Changing a minibinder against 5-hydroxyisourate hydrolase

The target is 5-hydroxyisourate hydrolase.

Target sequence: MRTGITTHVLDLIQGLPGSNILVELWQYKGKERLLLSSARTNDDGRVEQPLLHELVPGEFELVFHLKDYWQSTKTANVLFETVPIRFHVKVGEPHYHIPLLLSAWGYQTYRGS

Starting binder sequence: SNKPKDANGRNINVWVDIEQKGDDLVLEATLYDFDTRETKTAYSTIPADSDDDALHDGILKVVREAKQ

Backbone model:
Amino acid sequence: MRTGITTHVLDLIQGLPGSNILVELWQYKGKERLLLSSARTNDDGRVEQPLLHELVPGEFELVFHLKDYWQSTKTANVLFETVPIRFHVKVGEPHYHIPLLLSAWGYQTYRGS
Amino acid sequence: SNKPKDANGRNINVWVDIEQKGDDLVLEATLYDFDTRETKTAYSTIPADSDDDALHDGILKVVREAKQ
């Protein structure tokens, strides 16, 4: 059974998983946000453990830190050094999988499985 | 130049569209080459009930086909 908040990074420019990317998970409480956890993506572009194991309803944000990643892959002239993805967790949903597809001047996200 | 480059020095951008058509997901990769100003597309189809691993593999496959 899948639970919690997970992600998966694919680098469309290279055609490879986005490995060793720092990912932070934040929860919003009104106008403030609280850092809940962070992890680096593995060689498959995934976090090894869910960034949050037990869900509560609310507003959350994944923040992907790409500056060092772009340097490590020698990808030049990129637009985004950080990517924030804010999303709502509903009552009764056990798992949110929020992948990131990286392009040079854009990015895509969706709710996966 | 100021154009985005992949690790091989190609000046490209790549993106993917995912569309469900019935029981299938149609994956479309689009590559724009800034040097030639040409667009290439590649398509792949996977079952709509595919898990994350199958979708991940399908996306990378179709992207790699567009880069060829």

All structures here are predictions, and every binding outcome is computed from them, not measured.

The binder's helix residue Val63 rests against target Leu12, so if I change Val63 to Ile, does predicted binding go down? Yes, it drops, and Val63 stays. The variant cannot be placed reliably on the target, which suggests little room here for even one extra carbon.

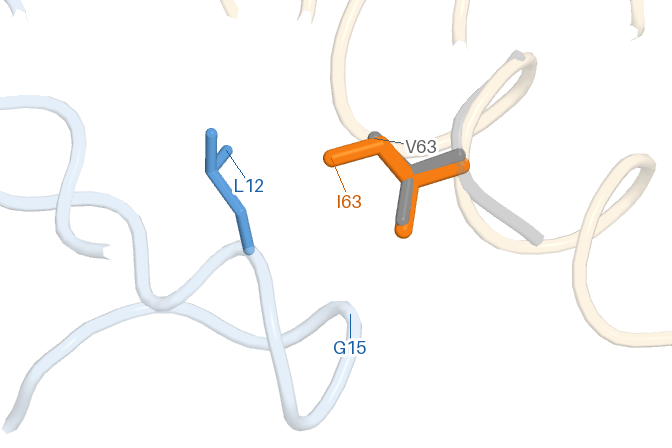
Val63 to Ile beside target Leu12 and Gly15, with the old side chain gray, the new one orange and target residues blue. In every panel, a dashed line is a polar contact in that particular model; the text counts only contacts that most of the models share.

Binder loop residue Lys3 hydrogen-bonds through its backbone to target Asn77. Is Lys3 to Leu predicted to be deleterious to binding? No, it is about neutral, and is not kept. Leucine lies against target Trp105 while the Asn77 bond disappears, and binder Asp52 changes some of its partners. Gains and losses may cancel.

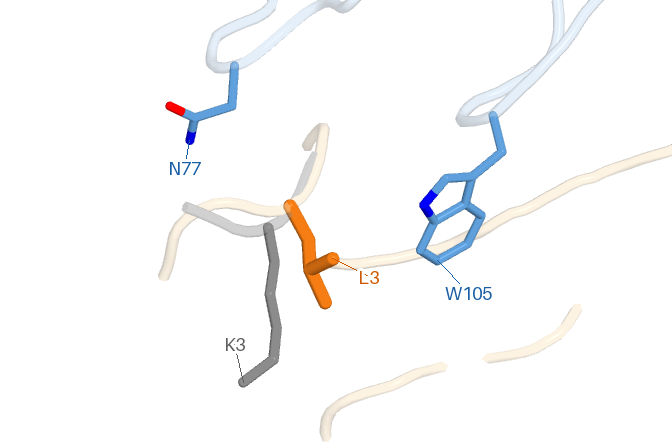
Lys3 to Leu, with target Asn77 and Trp105.

Back at binder Val63, which touches target Leu12, how does Val63 to Trp change modelled binding? It erodes binding, and valine remains. No dependable bound arrangement emerges, probably because the large indole ring crowds the helix away from the target.

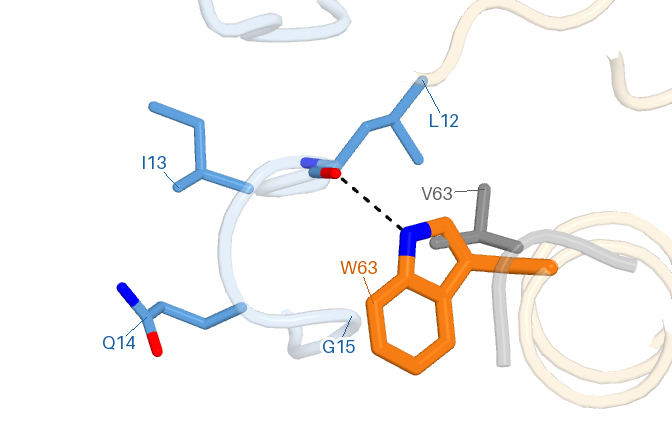
Val63 to Trp, with target Leu12, Ile13, Gln14 and Gly15.

Leu60, on the binder's helix, nestles against target Leu10, Gly15, Leu16 and Pro17. What happens to predicted affinity with Leu60 to Glu? It falls, so Leu60 stays. The model finds no convincing complex. A likely reason is the cost of stripping water from a carboxylate to bury it on a nonpolar patch.

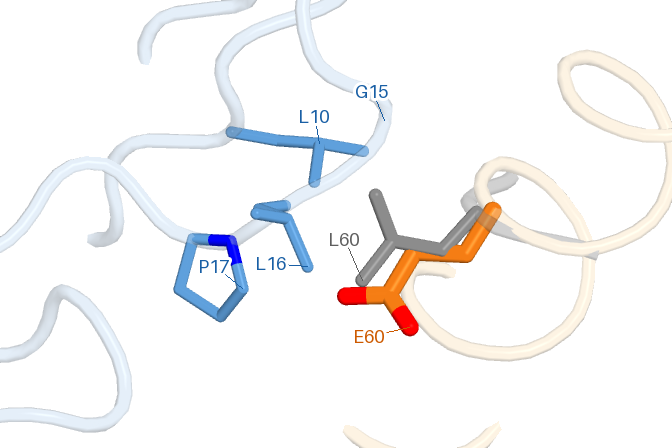
Leu60 to Glu, with target Leu10, Gly15, Leu16 and Pro17.

Binder loop residue Phe34 leans on target Trp105. What is the expected effect of Phe34 to Leu? It is expected to diminish binding, and is set aside. The binder's placement becomes uncertain. Leucine may be a poor substitute for the broad aromatic ring, either against Trp105 or within the binder itself.

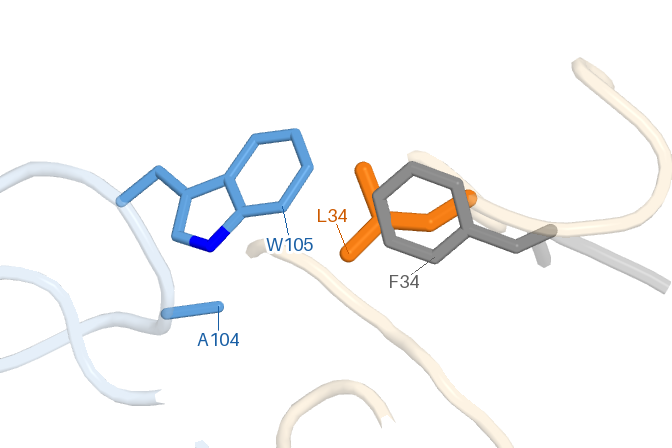
Phe34 to Leu, with target Ala104 and Trp105.

Asn11 sits in a binder loop and has no lasting contact with the target. Does the Asn11 to Arg variant lose predicted affinity? No, it gains affinity and becomes the best design so far. Arginine finds no regular partner either, and binder Phe34 loses its contact with target Trp105, so the contacts do not explain the gain.

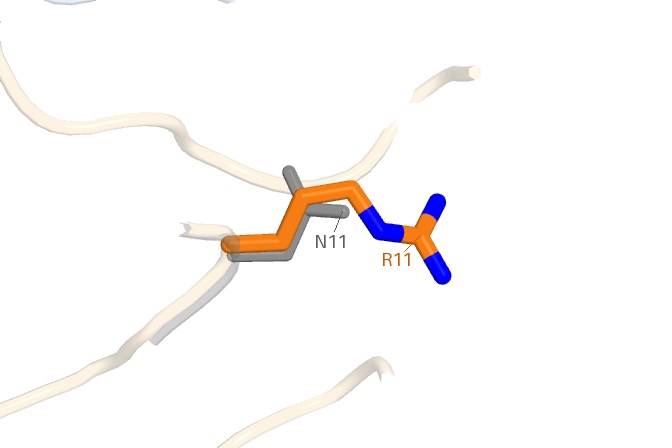
Asn11 to Arg, with no target residue near enough to draw.

The binder's helix residue Arg64 lies against target Gly15 and hydrogen-bonds to its backbone, so if I change Arg64 to Glu, does predicted binding go down? Yes, it drops sharply, and Arg64 stays. No trustworthy bound structure results. Arginine can donate a hydrogen bond to a backbone carbonyl and glutamate cannot, which, along with the reversed charge, may explain the loss.

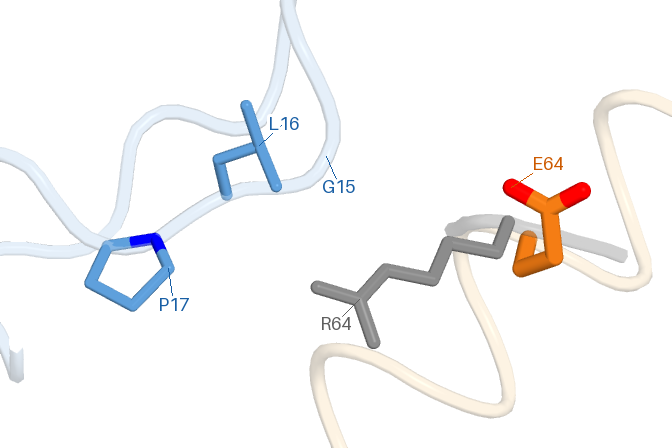
Arg64 to Glu, with target Gly15, Leu16 and Pro17.

Binder loop residue Asn2 grazes target Asn77 and Trp105, while helix residue Leu60 covers target Leu10, Gly15, Leu16 and Pro17. Is Asn2 to Asp together with Leu60 to Phe predicted to be deleterious? Yes, deleterious, and neither is kept. Asp2 only brushes Asn77, and Phe60 covers the same patch as leucine. New hydrogen bonds form elsewhere, but binder Ile59 leaves target Leu101 and binder Lys3 loses its bond to Asn77. The larger ring may shift the helix, though the two changes cannot be judged separately.

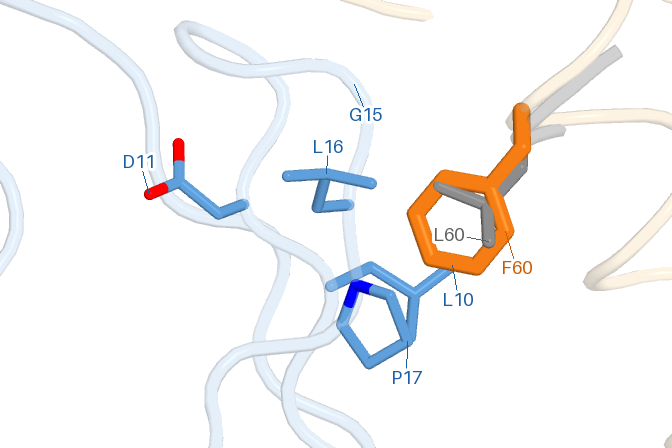
Leu60 to Phe, with target Leu10, Asp11, Gly15, Leu16 and Pro17.

The binder's Ser1 backbone bonds to target Asn77, and its strand residue Trp15 skims target Leu12, Ser103 and Gln108. How do Ser1 to His and Trp15 to Val together change modelled binding? They erode it, and both are dropped. His1 has no stable partner, and Val15 skims the same residues as before. Binder Phe34 regains target Trp105, but binder Lys3 lets go of Asn77. Either a looser N-terminus or the lost bulk on the strand could be responsible.

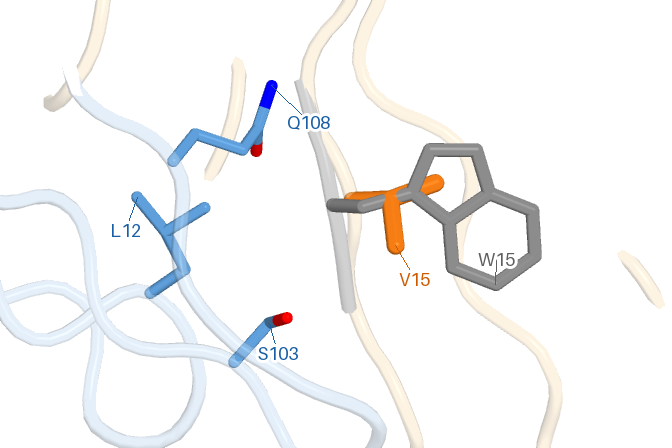
Trp15 to Val, with target Leu12, Ser103 and Gln108.

With binder Val63 still seated on target Leu12, what happens to predicted affinity with Val63 to Phe? It falls steeply, and valine is retained. The complex cannot be modelled with confidence. Isoleucine, tryptophan and phenylalanine are all hydrophobic and all larger than valine, which points to a limit on space.

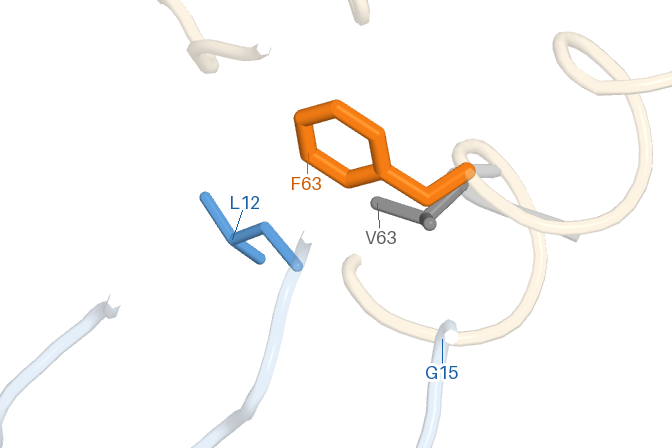
Val63 to Phe, with target Leu12 and Gly15.

Binder Lys3 now touches target Trp105 as well as bonding to Asn77. On the binder's helix, His56 hydrogen-bonds to target His8 and lies against His8 and Leu10. What is the expected effect of Lys3 to Ala with His56 to Met? The pair is expected to enhance binding, and joins Arg11 in the best design so far.

Met56 gives up the hydrogen bond but keeps both neighbors and also reaches target Pro99 and Leu101. Ala3 keeps only the Trp105 contact. Binder Asn2 and Phe34 settle against target Asn77 and Trp105 respectively, while binder Ser1 and Lys5 lose backbone bonds. Flexible, nonpolar methionine plausibly fills this largely hydrophobic spot better, but neither change can be credited alone.

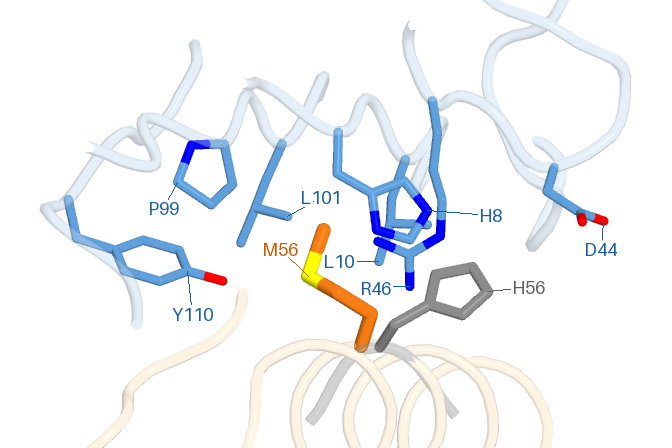
His56 to Met, with target residues including His8, Leu10, Pro99 and Leu101.

Binder loop residue Asp6 makes only glancing contact with target Ile13 and Gln14. Does the Asp6 to Pro variant lose predicted affinity? Yes, a great deal, and Asp6 stays. Proline meets Ile13, but binder Ala7 loses its backbone bond to Gln14, and binder Asn2 and Val16 come away from target Asn77 and Leu12. Proline's ring restricts the backbone and may bend the loop out of shape.

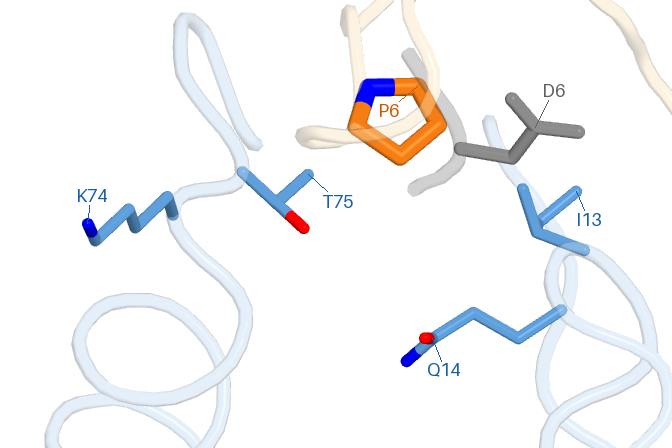
Asp6 to Pro, with target Ile13, Gln14, Lys74 and Thr75.

Lys5, in the same binder loop, just reaches target Ile13, Gln14 and Thr75, so if I change Lys5 to Arg, does predicted binding go down? No, it holds about steady, and Lys5 stays. Arg5 makes a backbone hydrogen bond to Gln14, but trading one long, positive side chain for another seems to matter little here.

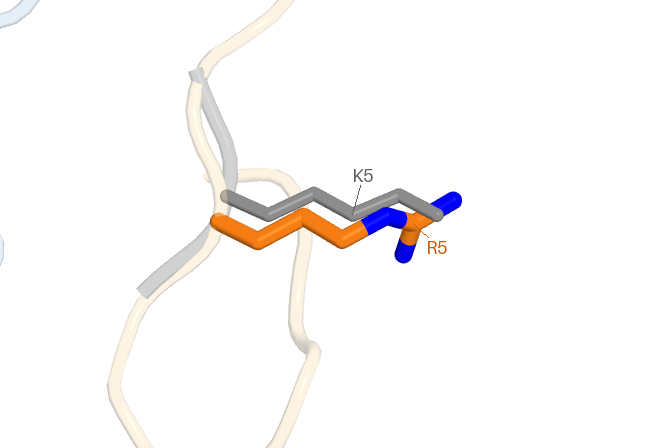
Lys5 to Arg, with no target residue near enough to draw.

Binder loop residue Pro4 tucks against target Thr75, Ala104 and Trp105. Is Pro4 to Asp predicted to be deleterious? Yes, strongly so, and Pro4 remains. Aspartate only grazes target Ala76, Val78 and Trp105, while binder Asn2 and Ala7 lose their hold on target Asn77 and Gln14. Proline probably supplies both a nonpolar surface and a fixed loop shape, and aspartate offers neither.

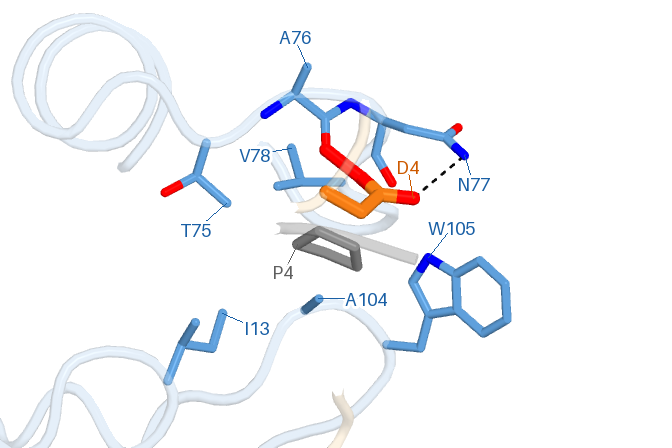
Pro4 to Asp, with target residues including Thr75, Ala76, Val78, Ala104 and Trp105.

Asn13, on the binder's first strand, touches target Ala104 and hydrogen-bonds to its backbone. How does Asn13 to Asp change modelled binding? It boosts binding greatly, and is carried into the best design so far. Asp13 sits against target Ser103 and Ala104 and bonds to the backbone of both Ala104 and Trp105. Binder Ala3 and Lys5 form backbone bonds to target Asn77 and Ala76, though binder Asn2 and Ala7 lose contacts. Aspartate is about the size of asparagine, but both its side-chain oxygens accept hydrogen bonds, which likely suits the backbone NH groups of this target loop.

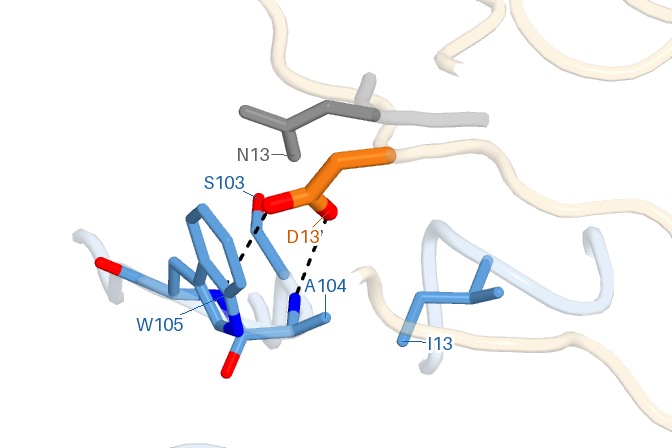
Asn13 to Asp, with target Ile13, Ser103, Ala104 and Trp105.

Binder Asp13 now engages target Ser103, Ala104 and Trp105. What happens to predicted affinity with Asp13 to Phe? It falls a long way, so Asp13 stays. Phenylalanine touches only Ser103, and binder Ala3 loses its bond to target Asn77. The bulky ring cannot replace the hydrogen bonds, supporting the idea that this position needs a small acceptor.

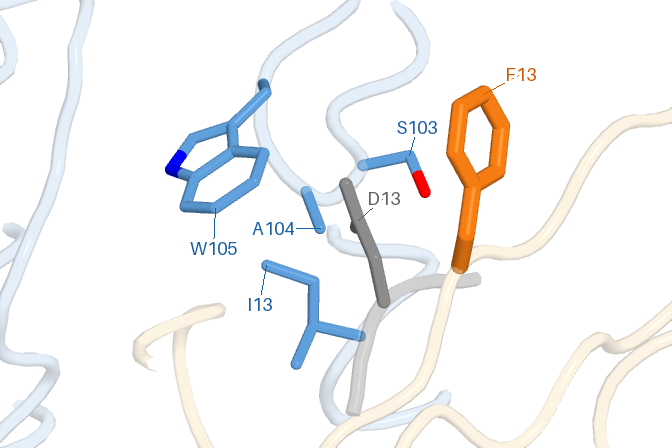
Asp13 to Phe, with target Ile13, Ser103, Ala104 and Trp105.

Binder Asp6 lightly brushes target Ile13, Gln14 and Lys74. What is the expected effect of Asp6 to Leu? It is expected to have little effect, and is not adopted. Leucine rests on Ile13, and binder Ala7 and Lys67 gain bonds to the target backbone at Lys74 and Gln14, so added contacts need not improve a design. Since aspartate can be replaced, the earlier loss with proline probably reflects backbone restriction.

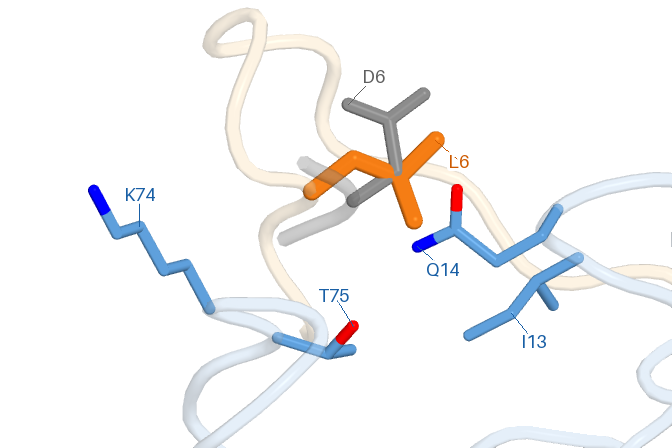
Asp6 to Leu, with target Ile13, Gln14, Lys74 and Thr75.

Binder strand residue Val16 contacts target Leu12 and bonds through its backbone to target Gln108. Does the Val16 to Ile variant lose predicted affinity? No, affinity is roughly preserved, and Val16 stays. Isoleucine makes the same contacts. Unlike binder position 63, this site apparently has room for the extra carbon, though no use for it.

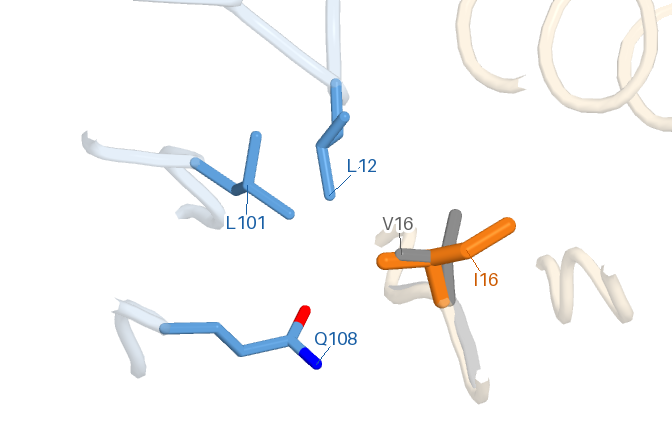
Val16 to Ile, with target Leu12, Leu101 and Gln108.

The binder's Pro4 now lies against target Ala104 and Trp105, so if I change Pro4 to Val, does predicted binding go down? Yes, it drops sharply, and proline is kept. Valine touches target Ile13, Thr75, Val78 and Ala104, but not Trp105. Binder Asn2 and Ala7 regain contacts, while binder Lys5 loses its backbone bond to target Ala76 and binder Asp13 leaves target Ser103. With both a charged and a nonpolar replacement faring poorly, proline's particular shape is probably what counts.

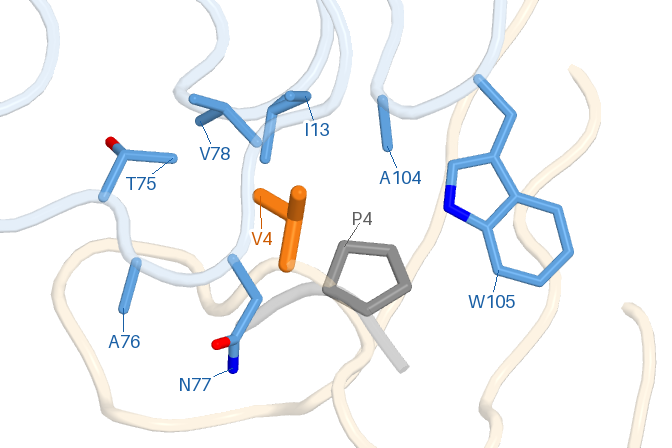
Pro4 to Val, with target residues including Ile13, Thr75, Val78, Ala104 and Trp105.

The best design overall carries Lys3 to Ala, Asn11 to Arg, Asn13 to Asp and His56 to Met. It is predicted to bind far better than the starting design, and its interface is modelled with confidence.

Final binder sequence: SNAPKDANGRRIDVWVDIEQKGDDLVLEATLYDFDTRETKTAYSTIPADSDDDALMDGILKVVREAKQ

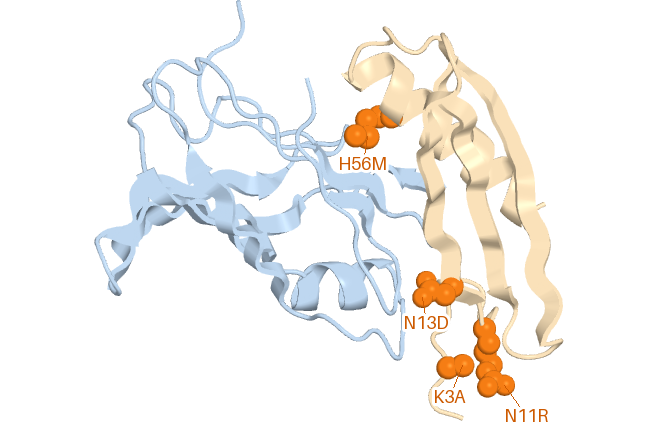
The whole final complex, with the target pale blue, the binder pale orange and side chains that differ from the start as orange spheres.

Against this target, the predictions favor a binder helix with closely fitted nonpolar side chains: Met56 against target His8, Leu10 and Pro99, Leu60 on the patch around target Leu10 and Pro17, and a small Val63 on target Leu12. The support for Met56 comes only in company with Ala3. Binder Arg64 adds a hydrogen bond to the target's Gly15 backbone. Binder Asp52 and Asp53 pair with target Arg46, and binder Leu55 and Ile59 add nonpolar contact, though these four are untested.

Along the binder's strand, Val14 and Val16 cover target Leu12 and make backbone bonds, and the predictions strongly favor aspartate at position 13, facing the backbone of target Ala104 and Trp105. In the binder's loops they favor Pro4 and Phe34 near Trp105, and Arg11 for reasons the contacts leave open. Binder positions 3, 5, 6 and 16 tolerate some variation. The changes to avoid, by these predictions, are extra bulk at 63, glutamate at 60 or 64, a large nonpolar ring at 13, leucine at 34, proline at 6 and the loss of proline at 4.